User: I have two sequences and a list of replacements to work through.
Target, a DUF6573 family protein from Actinomycetes: MTDERDPMRELFGEVIHTYTRAQALADGSLIDVTETAAEAGFRLPVAVTRTVWLRYCEWPEELGTGQSTEGRLWDVLWLAVWAARTAAEPSARITYTLGVVPVDDPEGDPVDVRLWAAITGEGAGGAPVVTIGAPEDW
Starting binder, a nanobody: EVQLVESGGGLVQTGDSLRLSCAASGSISSRDIEAWFRQAPGKQRELVARVTGSGATFYADFAKVRFTISRDTAKQTVYLQMSSLRPEDTAVYYCAVFTPRGDYWGQGTQVTVSS

Folding the sequences together gives this model.
């Protein structure tokens, strides 16, 4: 009779801990791209989600179709800046469309994908930072 | 410094096709966005289409079916192929190049579509 809590512990676990941006960067769920983002005109630290990085940025060189990780990352970042510049009103969250050649169809035509970019207070001490993700990352 | 010169505008009839060209002088980076905008009388300038260095395109809703943006990087020229033109497409069409350091605009070319 003393084991009544074991099923509950298996279902819920221990106290739920807040998952921080620092933890997401450390475990690779977010990839820091601040240096390249600054070249595109971002003024805050910027990270992309692992989903965005693996699907829309990273390009294995052996695929050889003229794509590159650097060029694909640039498009992700610069189109976000451009979308923010051309928006009718400032917003902490925008959505934009990126045409991308999928890694799993490297000789195919670009496919339109929708991304979001958001400013949040997830930085150290509540400092503003930018995250770019896919719809499933929201 | 980049200078942009549009050409190919004119007076056409409803249903016609027209191809606009925008030739760039000066260096355009593979990182720049090239675009077409239009401005009808009494309206704000609006995006028609844009293309990135990787070749990714985007079209305004009114343009998605009837217009095609393309470019010839060797000639540093961007095109707007317009088909099934309608009187509401009447506007001054502007070529633009957007860079992190600054934006460049052409002088515009008039497109007039008669009934």
């Amino acid at each position: 009779m003393t084991d009544e809590r074991d099923p509950m512990r298996e279902l819920f676990g221990e106290v739920i801990h807040t998952y921080t941006r620092a933890q997401a960067l450390a475990d690779g769920s977010l990839i820091d791209v601040t240096e390249t983002a600054a070249e595109a005109g971002f003024r805050l630290p910027v990270a992309v989600t692992r989903t965005v990085w693996l699907r829309y940025c990273e390009w294995p060189e052996e695929l050889g179709t003229g794509q590159s990780t650097e060029g694909r990352l640039w498009d992700v970042l610069w189109l976000a800046v451009w979308a923010a510049r051309t928006a009718a009103e400032p917003s902490a969250r925008i959505t934009y469309t990126l045409g991308v050649v999928p890694v799993d169809d490297p000789e195919g035509d670009p496919v339109d994908v929708r991304l979001w970019a958001a400013i949040t207070g997830e930085g150290a001490g509540g400092a503003p930072v930018v995250t770019i993700g896919a719809p499933e990352d929201w | 410094e980049v200078q942009l010169v549009e050409s190919g505008g004119g007076l056409v009839q409803t249903g016609d096709s027209l191809r606009l060209s925008c030739a760039a002088s000066g260096s355009i980076s593979s990182r720049d966005i090239e675009a077409w905008f239009r401005q009808a009388p009494g309206k704000q300038r609006e995006l028609v289409a844009r293309v990135t260095g990787s070749g990714a395109t985007f079209y305004a809703d009114f343009a998605k079916v009837r217009f095609t943006i393309s470019r010839d990087t060797a000639k540093q020229t961007v095109y707007l192929q317009m088909s099934s033109l309608r009187p509401e497409d009447t506007a001054v069409y502007y070529c633009a190049v957007f860079t992190p350091r600054g934006d460049y605009w052409g002088q515009g070319t008039q497109v007039t579509v008669s009934s």
Where does the binder sit?

Advisor: Residues are numbered sequentially along each chain, so the nanobody numbers are not from an antibody scheme. The site is mostly helical. Target residues Glu39, Glu70 and Asp75 give it negative charge, while Trp74, Trp78, Leu79 and Trp82 form a greasy, aromatic surface. Gly99, Val100 and Pro110 lie at another edge. In the starting model, binder Arg31 in CDR1 forms salt bridges with Glu39 and Glu70, Ile33 sits among the tryptophans, CDR2 reaches Asp75 and Gly99, and CDR3 adds Phe98 and Pro100 against the tryptophans. All of this, structures and effects on binding alike, is computed by a prediction model, not measured in a laboratory.

User: The first candidate is Asp32Asn, in CDR1. What does Asp32 do, and does the replacement help?

Advisor: Asp32 only grazes the target's Trp78. The replacement is predicted to improve binding, so this candidate becomes the incumbent. Asn32 touches Trp78 just as lightly, and neighbouring Arg31 loses its salt bridge with Glu70, so the contacts don't account for the gain. One possible reason is charge: Asn removes a negative charge from a binder facing an acidic site.

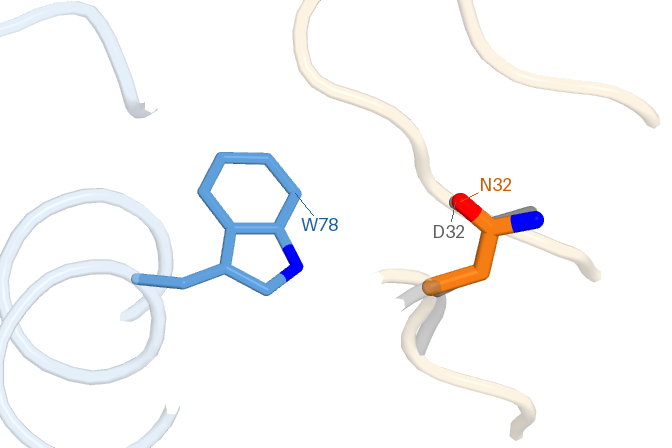
Binder Asp32Asn beside target residue Trp78, with the old side chain in gray, the new one in orange and the target in blue. Each close-up shows one of several predicted models, with close polar atoms joined by dashes; a bond that most other predictions lack is treated as absent in the text.

User: Next is Gly53Ser, in CDR2, made on the Asn32 incumbent. What is Gly53 touching?

Advisor: Nothing steadily. With serine there, the candidate scores far above the incumbent in the predictions and takes its place. Ser53 rests on the target's Gly71 and hydrogen-bonds to Asp75 through both its side chain and its backbone. The whole pose shifts as well: Arg31 gives up its salt bridge with Glu39 and lies along Glu70 and Gly71, while Ile33 gains contact with Trp74. A likely contributor is the hydroxyl group, which glycine lacks and which suits an acidic partner.

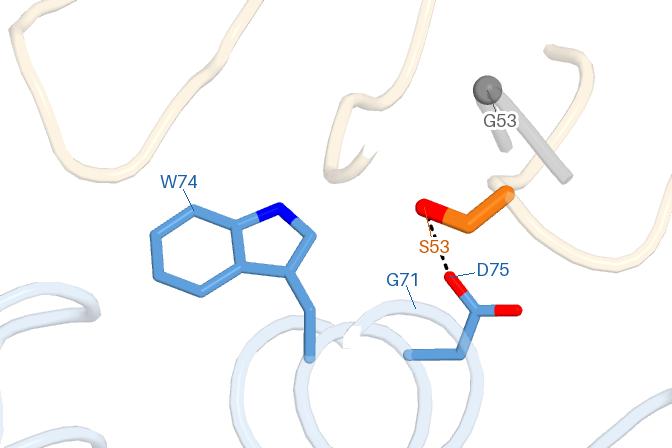
Binder Gly53Ser near target residues Gly71, Trp74 and Asp75.

User: Now two CDR1 replacements together: Arg31Lys and Ile33Phe. What is at stake?

Advisor: In the incumbent, Arg31 lies against the target's Glu70, Gly71 and Trp74, and Ile33 fits against Trp74 and Trp78. The pair is predicted to be highly damaging, and the incumbent stays. The model doesn't place either new side chain with confidence, so there are no new contacts to interpret. Phe is larger than Ile and Lys keeps the positive charge, but this candidate alone can't say which replacement is responsible.

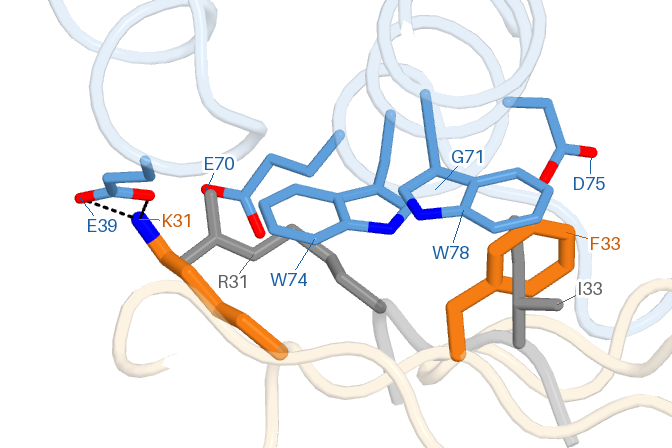
Binder Arg31Lys and Ile33Phe near target residues Glu39, Glu70, Gly71, Trp74, Asp75 and Trp78.

User: Then take Arg31Lys alone, on the same incumbent. Does it matter that Arg31 touches Glu70, Gly71 and Trp74?

Advisor: Not much: the replacement is predicted to be tolerated, with binding about level. It brings no gain, so the incumbent keeps Arg31. Lys31 still reaches Glu70 and Gly71 but leaves Trp74. Retaining the positive charge probably helps it stand in for arginine. This also clarifies the previous candidate, whose large loss now points to Ile33Phe.

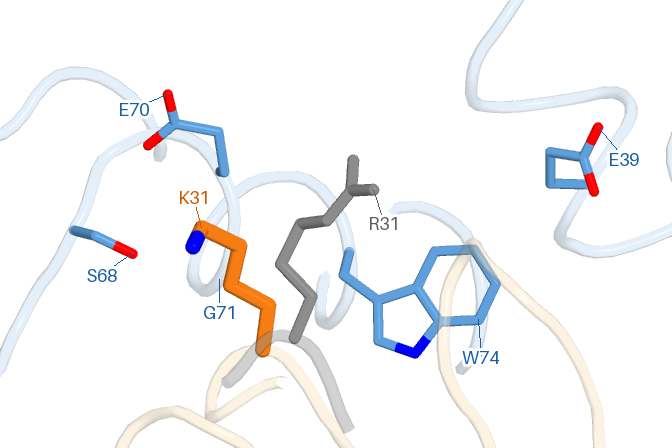
Binder Arg31Lys near target residues Glu39, Ser68, Glu70, Gly71 and Trp74.

User: What about Ile33Phe with Phe98Leu, which joins CDR1 to CDR3?

Advisor: Ile33 sits against the target's Trp74 and Trp78. Phe98 also contacts Trp78, and its backbone hydrogen-bonds to Trp74. This candidate ranks far worse in the predictions, and the incumbent remains. Phe33 moves to Trp78 and Leu79, Leu98 moves to Trp82, and the pose shifts. Arg31 regains a salt bridge with Glu39, yet that doesn't rescue the design. The larger Phe33 may crowd the tryptophans; the share due to Leu98 is unresolved.

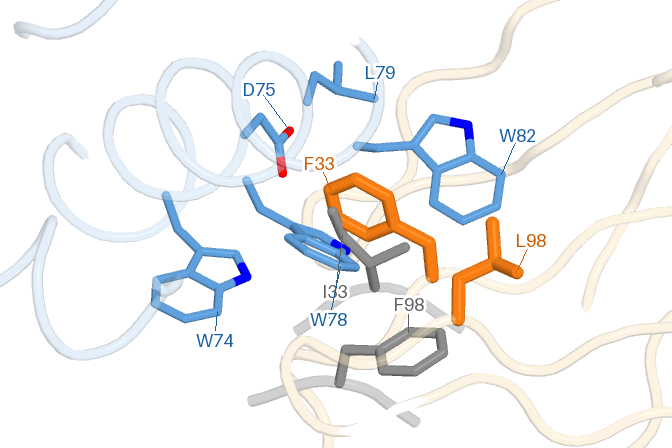
Binder Ile33Phe and Phe98Leu near target residues Trp74, Asp75, Trp78, Leu79 and Trp82.

User: Suppose Phe98Leu comes with Arg31Asp instead.

Advisor: Again Arg31 starts against Glu70, Gly71 and Trp74, and Phe98 holds Trp74 and Trp78. The candidate is expected to be a much weaker binder, so nothing is carried forward. Neither new residue gets a reliable placement. Asp31 would put a negative charge close to the target's Glu70, which plausibly repels it, but the two effects can't be separated.

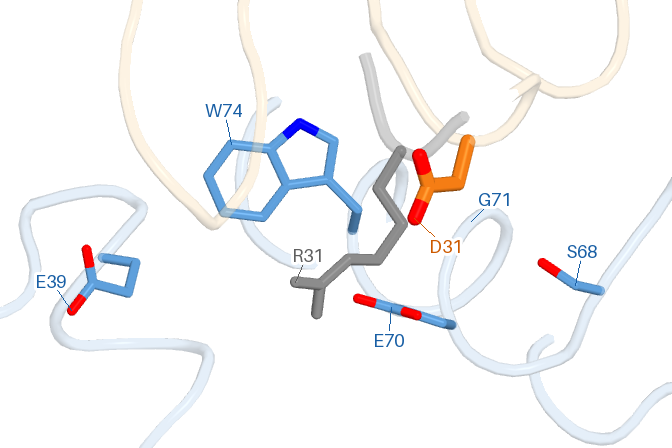
Binder Arg31Asp near target residues Glu39, Ser68, Glu70, Gly71 and Trp74.

User: And Phe98Leu with Ser54Gly, in CDR2?

Advisor: Ser54 is well connected: both its side chain and its backbone hydrogen-bond to the target's Gln67 and Asp75. Phe98 has the Trp74 and Trp78 contacts already described. Together the replacements are predicted to impair binding severely, and the incumbent stands. The model is unsure where either new residue goes. Glycine has no hydroxyl to offer Gln67 or Asp75, a probable handicap, though Leu98 may share the blame.

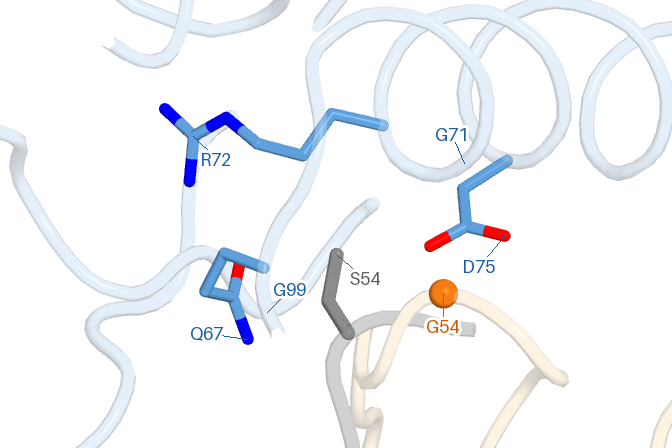
Binder Ser54Gly near target residues Gln67, Gly71, Arg72, Asp75 and Gly99.

User: Can Ser54Gly be judged better beside Arg31Lys?

Advisor: It can, because Arg31Lys alone is about neutral on this same incumbent. The old contacts are Arg31 with Glu70, Gly71 and Trp74, and Ser54 with Gln67 and Asp75. The pair scores far below the incumbent in the predictions and is dropped, which places most of the loss on Ser54Gly. Lys31 now forms a salt bridge with Glu39, but Gly54 makes no lasting contact, Ser53 loses its hydrogen bonds to Asp75, and Ala56 leaves Gly99 as the pose shifts. The missing serine hydroxyl is the likely start of the trouble.

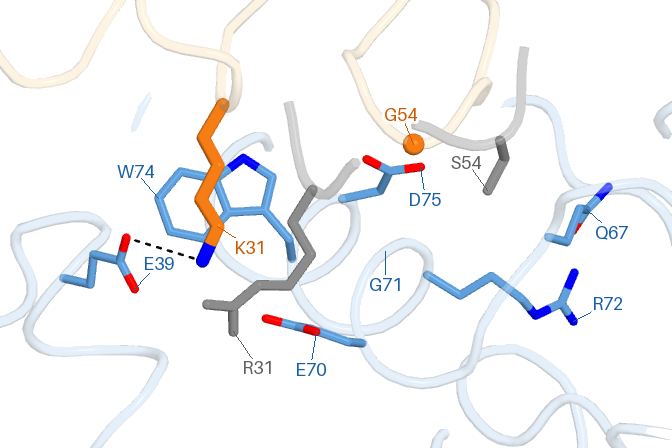
Binder Ser54Gly and Arg31Lys near target residues Glu39, Gln67, Glu70, Gly71, Arg72, Trp74 and Asp75.

User: Next come Thr52His in CDR2 and Phe98Ser in CDR3.

Advisor: Thr52 hydrogen-bonds to the target's Asp75 and rests against it, while Phe98 covers Trp78 and hydrogen-bonds to Trp74 through its backbone. The double replacement is predicted to be very damaging; the incumbent is unchanged. Neither newcomer is placed confidently. Ser98 is small and polar where an aromatic ring faces tryptophan, a plausible weakness, but His52 could matter just as much.

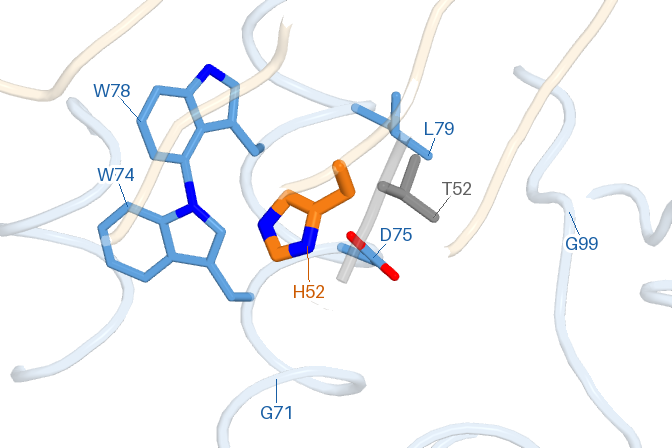
Binder Thr52His near target residues Gly71, Trp74, Asp75, Trp78, Leu79 and Gly99.

User: How about Thr52Tyr with Gly102Pro, further along CDR3?

Advisor: Thr52 has the same Asp75 contacts, and Gly102 has no steady contact with the target. This candidate also ranks far worse in the predictions, leaving the incumbent in place. Without a trustworthy position for Tyr52 or Pro102, the contacts don't explain the loss. Tyr is much bulkier than Thr and Pro is more rigid than Gly, so either could be at fault.

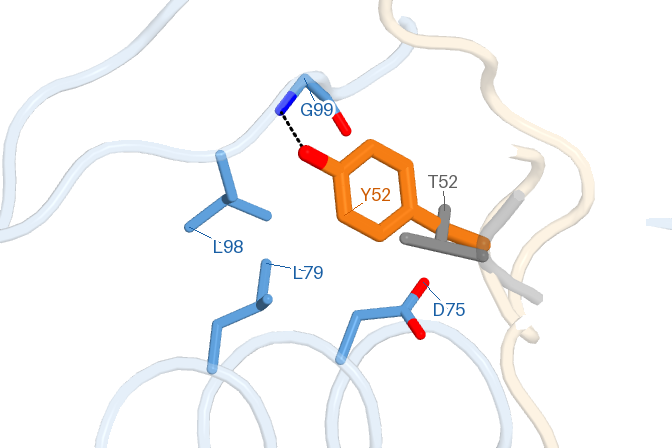
Binder Thr52Tyr near target residues Asp75, Leu79, Leu98 and Gly99.

User: Then Arg31Leu and Ser53Glu?

Advisor: Arg31 touches Glu70, Gly71 and Trp74; Ser53 rests on Gly71 and hydrogen-bonds to Asp75 by side chain and backbone. The pair is expected to be a far weaker binder, and the incumbent holds. No dependable placement emerges for Leu31 or Glu53. Glu53 would set a negative charge near Asp75, which may repel it, but Leu31 is not cleared.

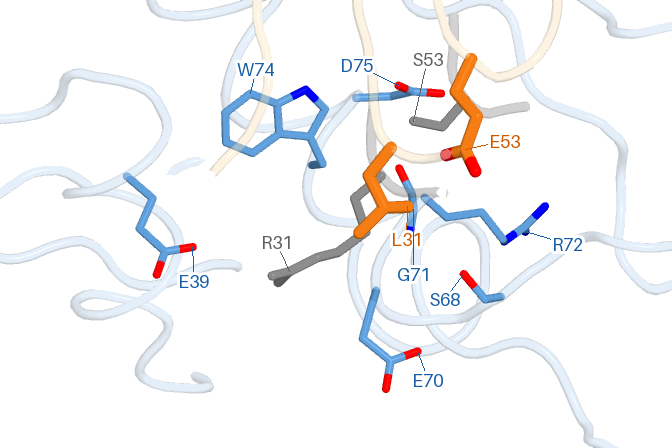
Binder Arg31Leu and Ser53Glu near target residues Glu39, Ser68, Glu70, Gly71, Arg72, Trp74 and Asp75.

User: Now Arg31Ser with Phe98Tyr, on that same incumbent.

Advisor: The starting contacts are again Arg31 with Glu70, Gly71 and Trp74, and Phe98 with Trp74 and Trp78. The pair is predicted to be advantageous, and it becomes the incumbent, now carrying Ser31, Asn32, Ser53 and Tyr98. Ser31 contacts Glu70, hydrogen-bonds to it, and also hydrogen-bonds to the backbone of Gly71. Tyr98 keeps both of Phe98's contacts. Elsewhere, Arg50 leaves Leu79 and Pro100 leaves Glu39. Ser31's small, polar side chain may suit this spot, but the gain can't be divided between the two.

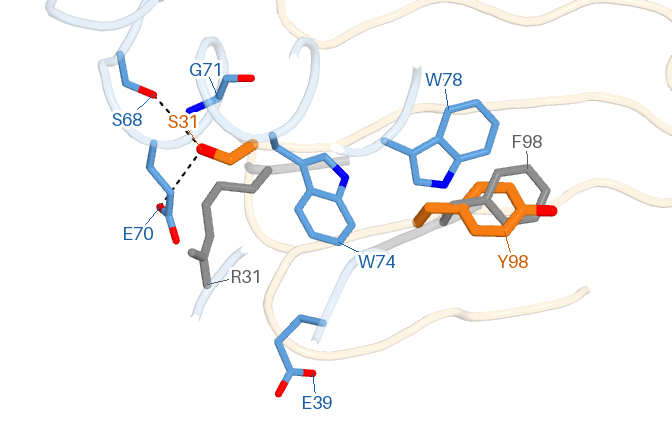
Binder Arg31Ser and Phe98Tyr near target residues Glu39, Ser68, Glu70, Gly71, Trp74 and Trp78.

User: Against that new incumbent, what of Ser53Ala and Ala56Arg, both in CDR2?

Advisor: Ser53 still has Gly71 and its hydrogen bonds to Asp75, and Ala56 nestles against Gly99 and Pro110. The replacements are together predicted to impair binding by a wide margin, so they are not kept. The model settles on no clear position for either. Ala53 lacks the hydroxyl and Arg56 is far larger than alanine; both are reasonable suspects, and neither is isolated.

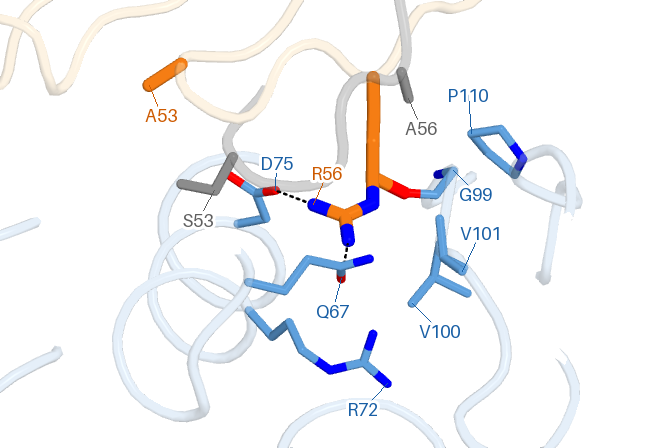
Binder Ala56Arg and Ser53Ala near target residues Gln67, Arg72, Asp75, Gly99, Val100, Val101 and Pro110.

User: Arg101Ala in CDR3 stands alone. What does Arg101 contribute?

Advisor: It forms a salt bridge with the target's Glu70. Replacing it scores far below the incumbent in the predictions, and Arg101 stays. Ala101 has no lasting contact, the pose shifts, and Ser31 loses its own contact and hydrogen bond with Glu70. Losing the positive charge opposite Glu70 is the probable cause.

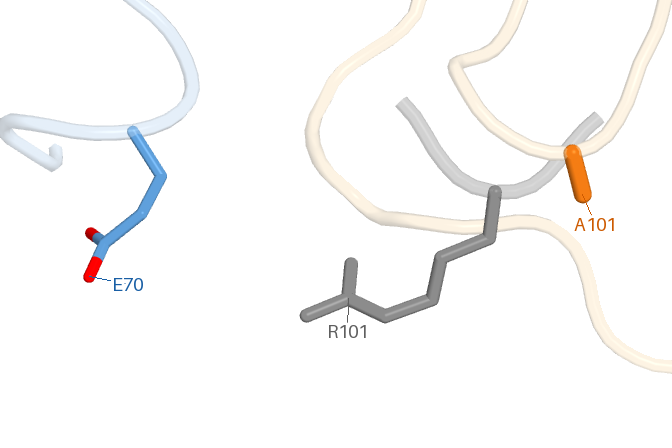
Binder Arg101Ala near target residue Glu70.

User: And Ser31Gly with Ser53Arg?

Advisor: Ser31 holds Glu70 and the backbone of Gly71, while Ser53 holds Gly71 and Asp75. This candidate is predicted to be severely damaging, and the incumbent survives. Neither new residue is modelled with confidence. Gly31 gives up a hydroxyl and Arg53 adds bulk, but their separate costs are unknown.

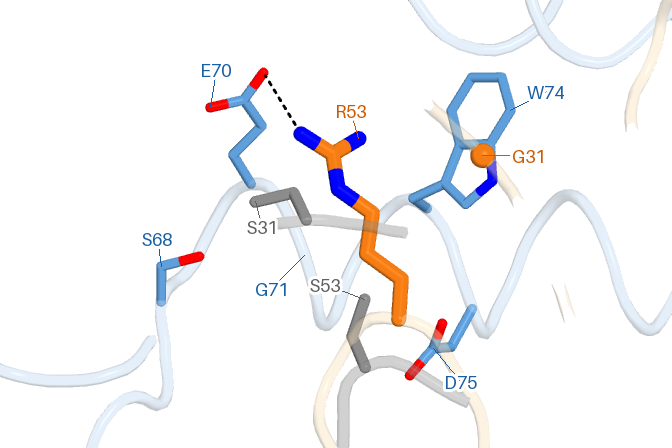
Binder Ser53Arg and Ser31Gly near target residues Ser68, Glu70, Gly71, Trp74 and Asp75.

User: So which design finishes as the best?

Advisor: The one with Arg31Ser, Asp32Asn, Gly53Ser and Phe98Tyr, which is predicted to bind far better than the start.
Final binder: EVQLVESGGGLVQTGDSLRLSCAASGSISSSNIEAWFRQAPGKQRELVARVTSSGATFYADFAKVRFTISRDTAKQTVYLQMSSLRPEDTAVYYCAVYTPRGDYWGQGTQVTVSS

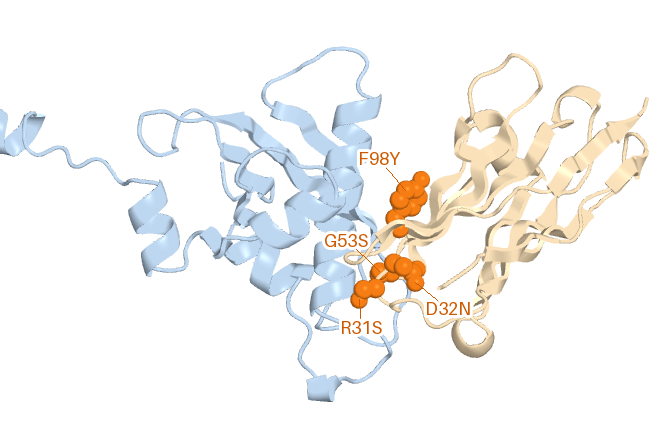
The whole final complex, with the target in pale blue, the binder in pale orange and the side chains that differ from the start as orange spheres.

User: What does this target want from a binder?

Advisor: The predictions favor small, hydroxyl-bearing side chains in CDR2 facing Asp75. Ser53 is clearly preferred to Gly, and Ser54 also appears important; Ala, Glu and Arg at 53 appear only in losing pairs. Thr52 is best left alone, though His and Tyr were never tested there singly. Ala56 fits beside Gly99 and Pro110, and Arg there is a suspect, not a proven fault.

Against the tryptophans, keep Ile33, since Phe appears too large, and an aromatic residue at 98: Tyr arrives in a winning pair, while Leu and Ser occur only in losing ones. Keep Arg101 for Glu70. Position 31 doesn't require a positive charge: Lys matches Arg, and Ser does well alongside Tyr98. Asp, Leu and Gly there remain doubtful, as each comes with another change. At 32, Asn is favored over Asp. Overall, avoid adding negative charge near Glu70 and Asp75, losing the CDR2 hydroxyls, or forcing bulk into close-fitting positions.